The target is a type II toxin-antitoxin system RelE/ParE family toxin from Cyclobacteriaceae: MKYSLHFIEEARLDIKEAFQWYDSKLPELGNSFLDSLYKSLEVIERNPYQYQIQLRSIRKAVLKRFPYLVIFTIKGQRVIVLGVIHSSRNPTVWKKRT

The starting binder is a nanobody (VHH): QVQLVESGGGLVQAGDSLRLSCAASGRTGYISTMGWFRQAPGKERERVASISSLSGRTDYADSVKGRFTISRDNAKRTLYLQMNTLKPEDTAVYYCAANTLLGEDYWGQGTQVTVSS

Backbone model:
Amino acid sequence: MKYSLHFIEEARLDIKEAFQWYDSKLPELGNSFLDSLYKSLEVIERNPYQYQIQLRSIRKAVLKRFPYLVIFTIKGQRVIVLGVIHSSRNPTVWKKRT
Amino acid sequence: QVQLVESGGGLVQAGDSLRLSCAASGRTGYISTMGWFRQAPGKERERVASISSLSGRTDYADSVKGRFTISRDNAKRTLYLQMNTLKPEDTAVYYCAANTLLGEDYWGQGTQVTVSS
């Protein structure tokens, strides 16, 4: 089954902020973050239901090699990305976006 | 940076087919969506078709459903628009577009398609 990925505005800002932070630290580190994110999103797209439900319909996926979580929900054929959040952040950050 | 270069436009007669190509280069691994837009003289640019780079889901404007097909060749990093049963109202400059995970938009220079009656 094919899913479409959608990002809420806050999730887009999360990605931009993380990229800018890593890109400012070392050459190519921002691109490495985006590569890890893209690969995680491909896995989510193939089988979003494999991820454990955290609260009601919300699921999370752990990014490889970066301390970030992809927070998402599924509505029909749509995967809605609610956040891309540093794993040390308080869960209330993404719970408010539901 | 993403560069998009369209090709395949031209002058054809009503009922003919054309296949447009869009070669993507640069930082293409972060493209989330690609699509084709068109702009006829005196009109606003409109979406023709789009495809998600992640899901592969396609979407079409009502005016082209059943006649146009969008597709991708990931190995060649090329986007296609197969345009069948062309009509004079399809006459426009056709643009390839890409949106990235960062929300950046990139556009090609456009290719002219002219359909004579």

The site is mostly helical. It offers nonpolar and aromatic side chains, including target Ile15, Phe19, Leu34, Leu37, Tyr38 and Leu41, alongside charged Arg12, Lys16, Glu42 and Glu45. The target's N-terminal segment adds Lys2 and Tyr3 in a loop and Leu5 and Phe7 on a strand.

In the starting model, CDR1 Arg27 hydrogen-bonds to target Asn31, and Tyr30 rests on target Leu34. CDR2 sets Leu54 against target Tyr38, Leu41 and Glu42, while CDR3 presents Leu101 and Leu102 to the helices. Numbering runs sequentially along each chain and follows no antibody scheme. All structures and binding outcomes here are computational estimates, and none has been measured.

## Mutant 1: positions 30 and 55

Tyr30Met + Ser55Met is predicted to be strongly deleterious relative to the starting design. Binder Tyr30 originally lies against target Leu34, and Ser55 against target Glu45. The methionines remove an aromatic ring and place a longer, nonpolar chain beside a carboxylate. The mutant cannot be placed reliably on the target, and either change could be responsible.

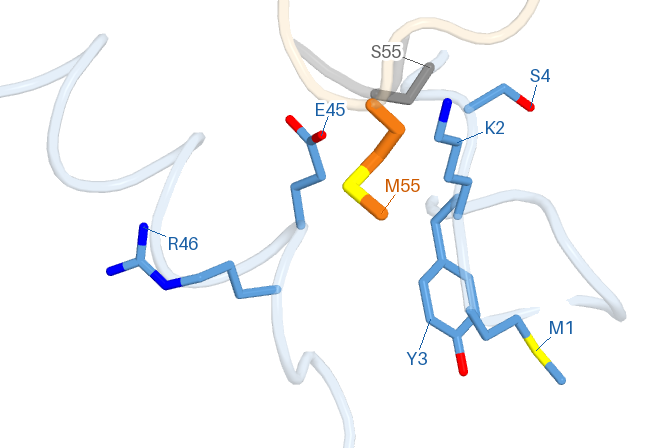
Ser55Met is overlaid on the earlier pose near target Tyr3, Glu45 and Arg46, with the old side chain gray, the new one orange and target residues blue. Dashes in these pictures mark polar contacts in a single prediction; the description keeps to bonds found in a majority of the models.

## Mutant 2: position 54

Leu54Phe is predicted to be neutral and is not kept. The ring retains leucine's contacts with target Tyr38, Leu41 and Glu42 and also reaches Leu5 and Glu45. There seems to be room for a larger hydrophobic side chain, but touching more of the target brings no clear advantage.

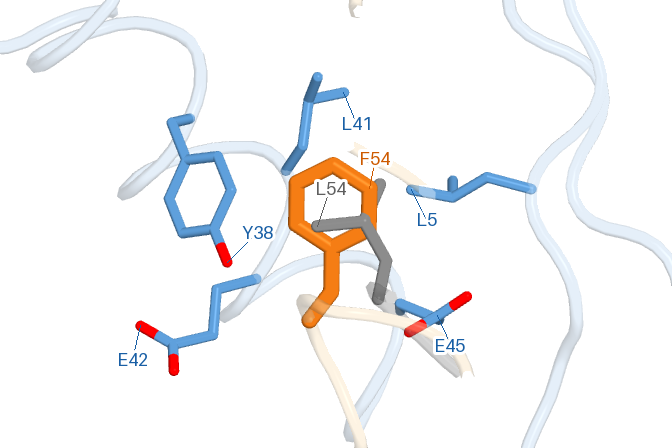
Leu54Phe is shown among target Leu5, Tyr38, Leu41, Glu42 and Glu45.

## Mutant 3: positions 100 and 101

Thr100Trp + Leu101Ala is a far poorer predicted binder. In the running best, Thr100 only grazes target Arg12, whereas Leu101 hydrogen-bonds to it through the backbone and nestles against target Leu37 and Tyr38. No dependable complex emerges for the mutant. Alanine may leave that nonpolar surface underfilled, or the bulky tryptophan may disturb the loop.

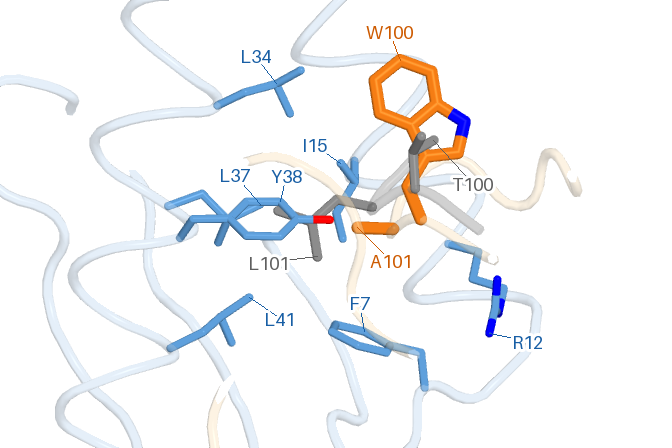
Thr100Trp + Leu101Ala is shown with target Arg12, Leu34, Leu37 and Tyr38.

## Mutant 4: positions 30, 55 and 57

Tyr30Leu + Ser55Phe + Arg57Met is predicted to impair binding severely. The original residues touch target Leu34, Glu45 and Ser4, respectively. Each replacement removes a hydrogen-bonding group, which may matter along the polar parts of the site, but the mutant's position is too uncertain to trace new contacts.

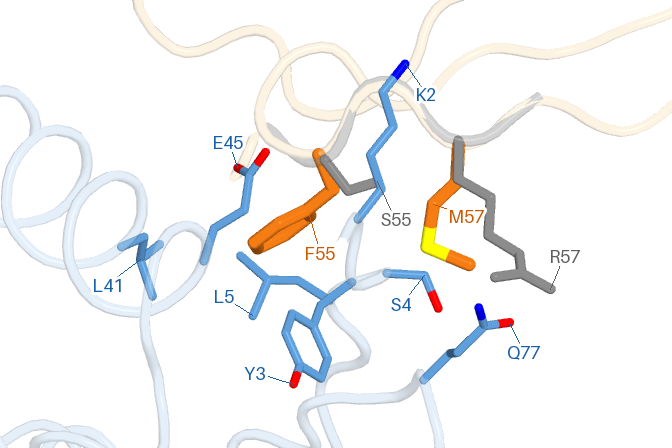
Ser55Phe + Arg57Met is overlaid on the earlier pose beside target Lys2, Tyr3, Ser4 and Glu45.

## Mutant 5: positions 30 and 54

With Tyr30Thr + Leu54Thr, the nanobody is a much poorer predicted binder. Threonine is short, branched and partly polar, so it plausibly covers less of target Leu34 than Tyr30 does, and less of target Tyr38 and Leu41 than Leu54 does. The model gives no trustworthy arrangement in which to check either idea.

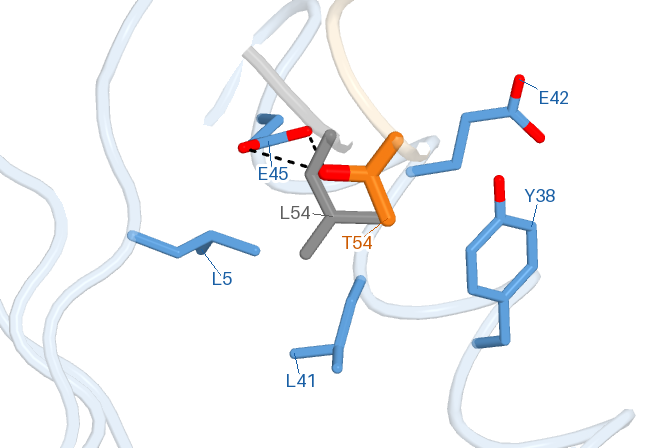
Leu54Thr is shown with target Leu5, Tyr38, Leu41, Glu42 and Glu45.

## Mutant 6: position 101

Leu101Met is predicted to be deleterious. Leucine's packing against target Leu37 and Tyr38 and its backbone bond to target Arg12 give way to an uncertain binding mode. Since methionine is also hydrophobic, this single change suggests that leucine's branched shape matters as well as its nonpolar character.

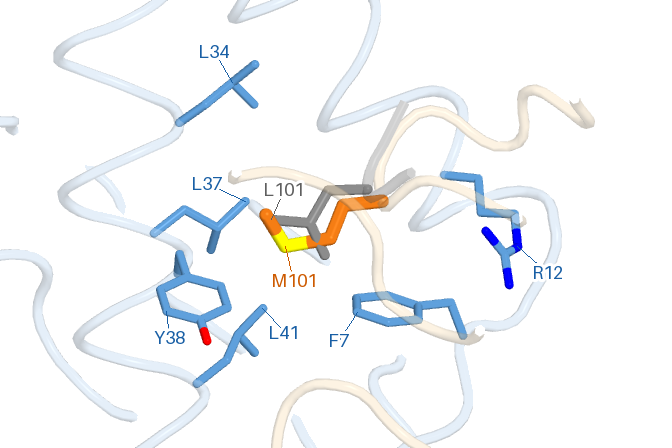
Leu101Met is shown with target Arg12, Leu34, Leu37, Tyr38 and Leu41.

## Mutant 7: positions 100, 102 and 103

Thr100Asn + Leu102Glu + Gly103Ala is predicted to impair binding greatly. Binder Thr100 and Gly103 merely brush target Arg12, while Leu102 sits among target Ile15, Lys16, Phe19 and Leu34. Burying a carboxylate in this largely nonpolar patch would cost it its surrounding water. That makes Glu102 a reasonable suspect, although the changes are not separated and no reliable complex results.

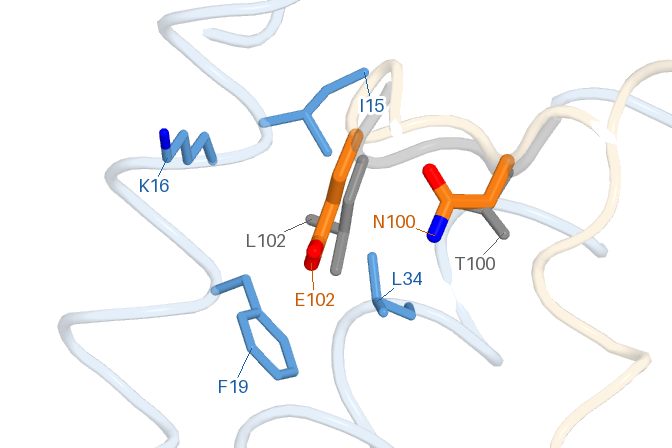
Thr100Asn + Leu102Glu is overlaid on the earlier pose near target Ile15, Lys16, Phe19 and Leu34.

## Mutant 8: positions 53, 101 and 102

Ser53Pro + Leu101Tyr + Leu102Lys is predicted to be highly deleterious, so the starting design remains the running best. The mutant has no well-defined placement. Tyrosine may be too large for leucine's spot on target Leu37 and Tyr38, and lysine brings a charge toward target Phe19 and Lys16. Proline could also reshape CDR2, where Ser53 lightly touches target Tyr38.

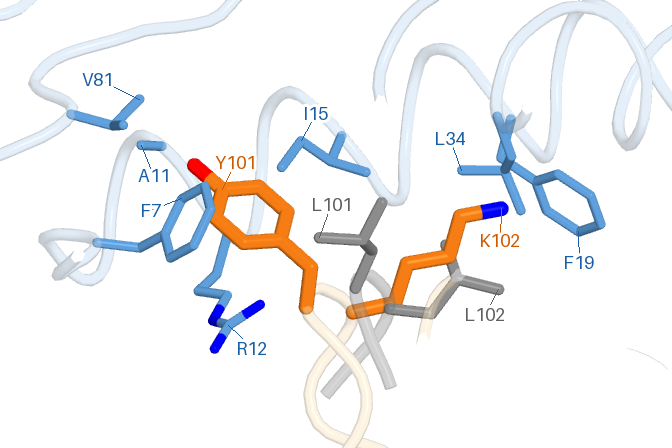
Leu101Tyr + Leu102Lys is overlaid on the earlier pose near target Phe7, Arg12, Ile15, Phe19 and Leu34.

## Mutant 9: position 103

Gly103Phe is predicted to improve binding greatly and becomes the running best. Where glycine hardly reaches target Arg12, the ring lies against target Phe7, Arg12, Ile15 and Lys16. Arginine and lysine have long hydrocarbon stems, so even these charged residues can support an aromatic ring.

Elsewhere, binder Leu54 loses target Leu41, and binder Leu101 loses target Leu37 and its backbone bond to target Arg12. In this background, the newly covered surface apparently outweighs those losses.

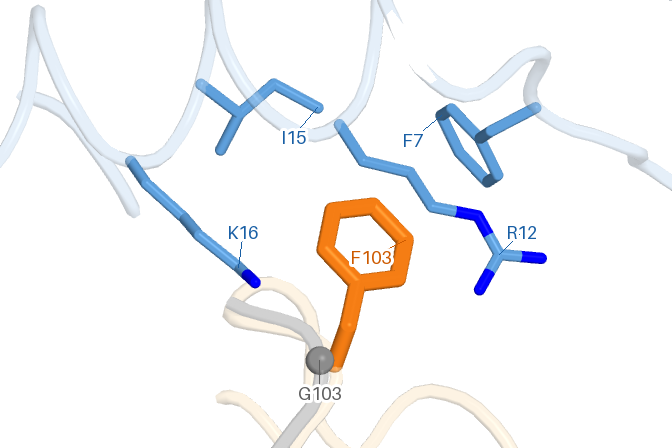
Gly103Phe is shown with target Phe7, Arg12, Ile15 and Lys16.

## Mutant 10: positions 57 and 101

Adding Arg57Lys + Leu101Ala gives a far poorer predicted binder. Binder Arg57 now leans on target Lys2, but lysine only skims target Lys2, Tyr3 and Ser4. Ala101 still touches target Tyr38, though with a smaller side chain. Hydrogen bonds from binder Ser52 to target Glu45 and from the Ser53 backbone to target Tyr38 also disappear, so the damage may extend beyond the changed positions.

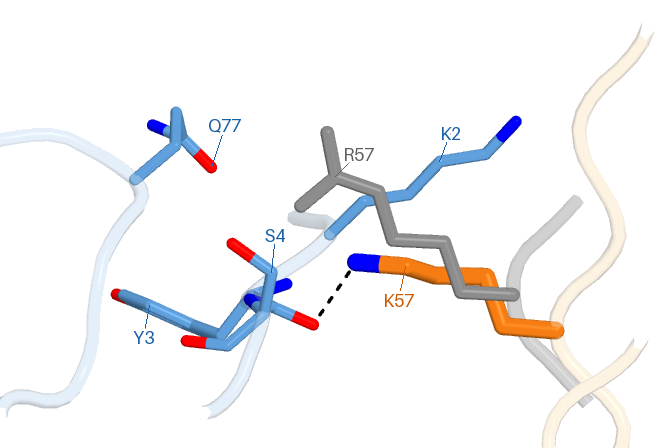
Arg57Lys is shown with target Lys2, Tyr3, Ser4 and Gln77.

## Mutant 11: positions 55 and 102

Ser55Arg + Leu102Asn is predicted to be strongly deleterious. In the running best, Ser55 hydrogen-bonds to target Glu45 through both backbone and side chain, and Leu102 covers target Phe19 and Leu34. Arginine may be too large for serine's close fit despite its complementary charge, and asparagine is a polar substitute on a nonpolar patch. Without a credible model of the complex, both remain inferences.

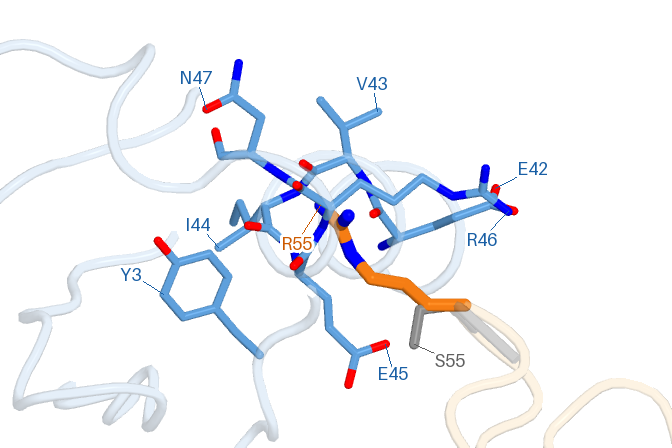
Ser55Arg is overlaid on the earlier pose near target Tyr3, Glu42, Glu45 and Arg46.

## Mutant 12: positions 29 and 32

Gly29Asp + Ser32Ile is predicted to be beneficial, and both changes are carried forward. Ser32 has no consistent contact, but isoleucine settles against target Tyr38, offering the ring a nonpolar partner. Position 29 stays at the fringe of the same tyrosine. Binder Leu54 also gains target Glu45, and binder Leu101 gains target Leu34 and Leu37. The contacts point toward Ile32, but no mutant separates it from Asp29.

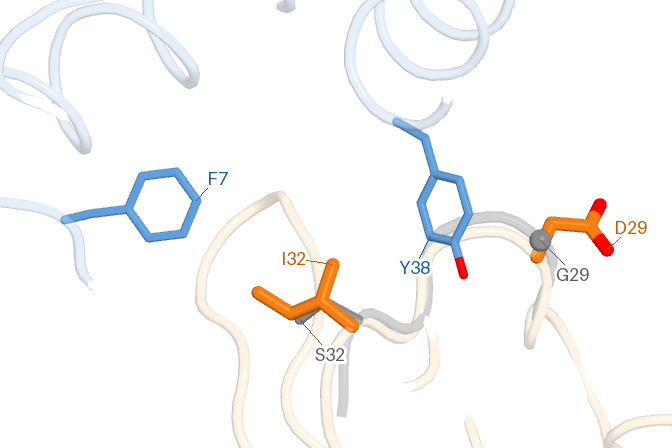
Gly29Asp + Ser32Ile is shown with target Phe7 and Tyr38.

## Mutant 13: positions 54 and 99

Leu54Phe + Asn99Glu leaves predicted binding about unchanged and is set aside. Unlike Asn99, which has no steady partner, Glu99 forms a salt bridge with target Arg12. Phe54 adds target Leu5, and binder Ser55 gains a hydrogen bond to the target Tyr3 backbone. Losses may offset these gains: the Ser53 backbone bond to target Tyr38 goes, as does the packing of Ser55 against target Glu45 and of Arg57 against target Lys2.

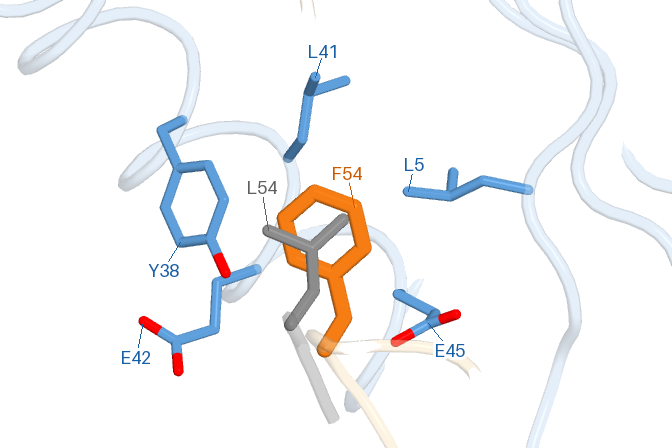
Leu54Phe is shown beside target Leu5, Tyr38, Leu41, Glu42 and Glu45.

## Mutant 14: position 57

Arg57Ser is predicted to be neutral, and the running best stands. Arginine hydrogen-bonds to the target Lys2 backbone and lies along Lys2, Tyr3 and Ser4, while serine keeps only the packing against Lys2. Other residues appear to compensate. Target Lys2 gains a bond from the binder Thr58 backbone and a salt bridge with binder Asp59, and the binder Ile31 backbone bonds to target Tyr38.

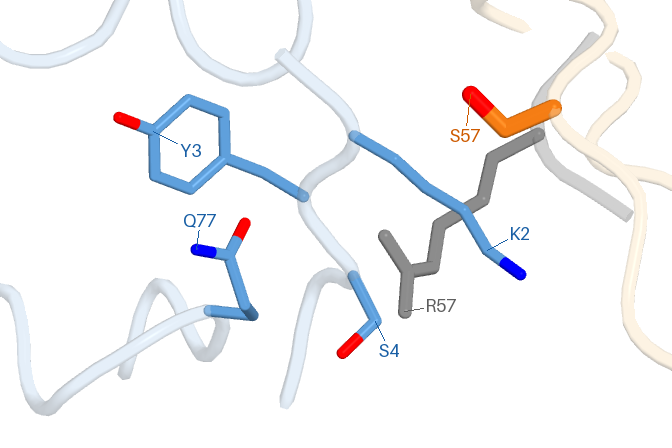
Arg57Ser is shown with target Lys2, Tyr3, Ser4 and Gln77.

## Mutant 15: positions 33, 57 and 99

Thr33Arg + Arg57Ser + Asn99Glu is a better predicted binder and becomes the running best. Positions 33 and 99 previously make no steady contact. Now Arg33 reaches the backbone of target Leu5 with a hydrogen bond, and Glu99 pairs with target Arg12. Ser57 touches target Lys2 and bonds to the target backbone at Tyr3, where arginine bonds at Lys2. The binder Ile31 backbone also bonds to target Tyr38.

Ser57 and Glu99 have each appeared in a neutral mutant, which makes it tempting to credit Arg33. It is never tested alone, however, so the gain belongs to the combination.

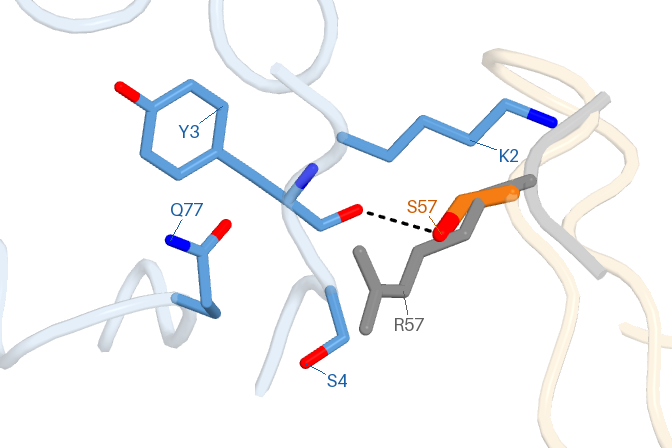
Arg57Ser is shown beside target Lys2, Tyr3, Ser4 and Gln77.

## Mutant 16: positions 100 and 103

Thr100Asp + Phe103Gly is predicted to be neutral and is not adopted. The ring's packing against target Phe7, Arg12, Ile15 and Lys16 disappears, and binder Leu102 loses target Leu34. Gly103 only grazes target Arg12, as does Asp100, which replaces a threonine with no steady contact. The contacts do not explain why these losses are tolerated. The added negative charge near Arg12 may help, or the changes accumulated since mutant 9 may reduce reliance on the ring.

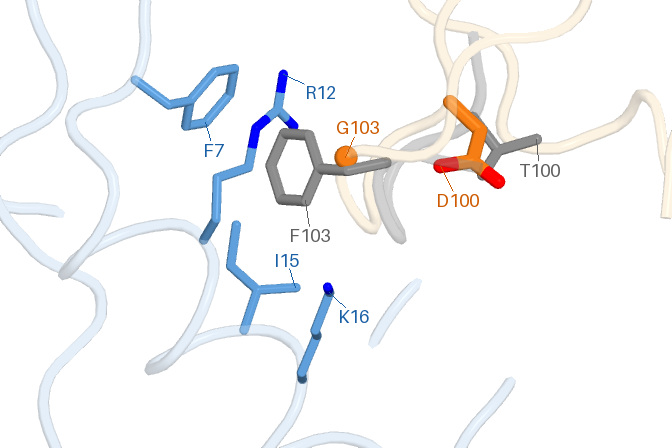
Thr100Asp + Phe103Gly is shown with target Phe7, Arg12, Ile15 and Lys16.

## The final design

The overall best is mutant 15, a far better predicted binder than the start, with a confidently modelled interface. It carries Gly29Asp + Ser32Ile + Thr33Arg + Arg57Ser + Asn99Glu + Gly103Phe.

Its sequence is: QVQLVESGGGLVQAGDSLRLSCAASGRTDYIIRMGWFRQAPGKERERVASISSLSGSTDYADSVKGRFTISRDNAKRTLYLQMNTLKPEDTAVYYCAAETLLFEDYWGQGTQVTVSS

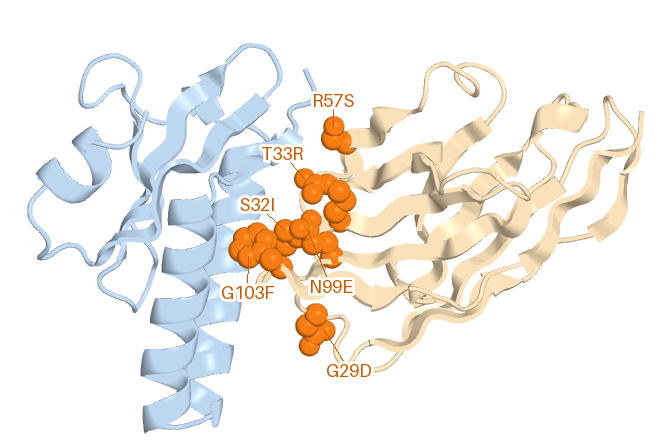
The final complex shows the target in pale blue and the binder in pale orange, with side chains that differ from the start as orange spheres.

## What this target wants from a binder

The predictions favor hydrophobic coverage of the helices: binder Leu101 on target Leu34, Leu37 and Tyr38, binder Leu102 on target Phe19 and Leu34, and binder Ile32 and Leu54 around target Tyr38. Position 54 also accepts phenylalanine, whereas even methionine is disfavored at 101. Phe103 extends the coverage to target Phe7 and Ile15 and gives a large predicted gain when introduced, although the final background tolerates glycine there alongside Asp100.

Around this core, the favored design makes well-matched polar contacts. Binder Ser52 and Ser55 bond to target Glu45, Arg27 and Tyr30 engage the target's Asn31 and Asp35 region, and the backbones of Ile31 and Ser53 bond to target Tyr38. Binder Arg33, Ser57 and Glu99 are favored as a set, engaging the target's N-terminal backbone and Arg12.

The predictions argue against charged or polar residues at 102, bulky ones at 55, and replacing Tyr30 or Leu101. Of these cautions, only the one for Leu101 rests on an isolated change, and the others are inferred from combined mutants.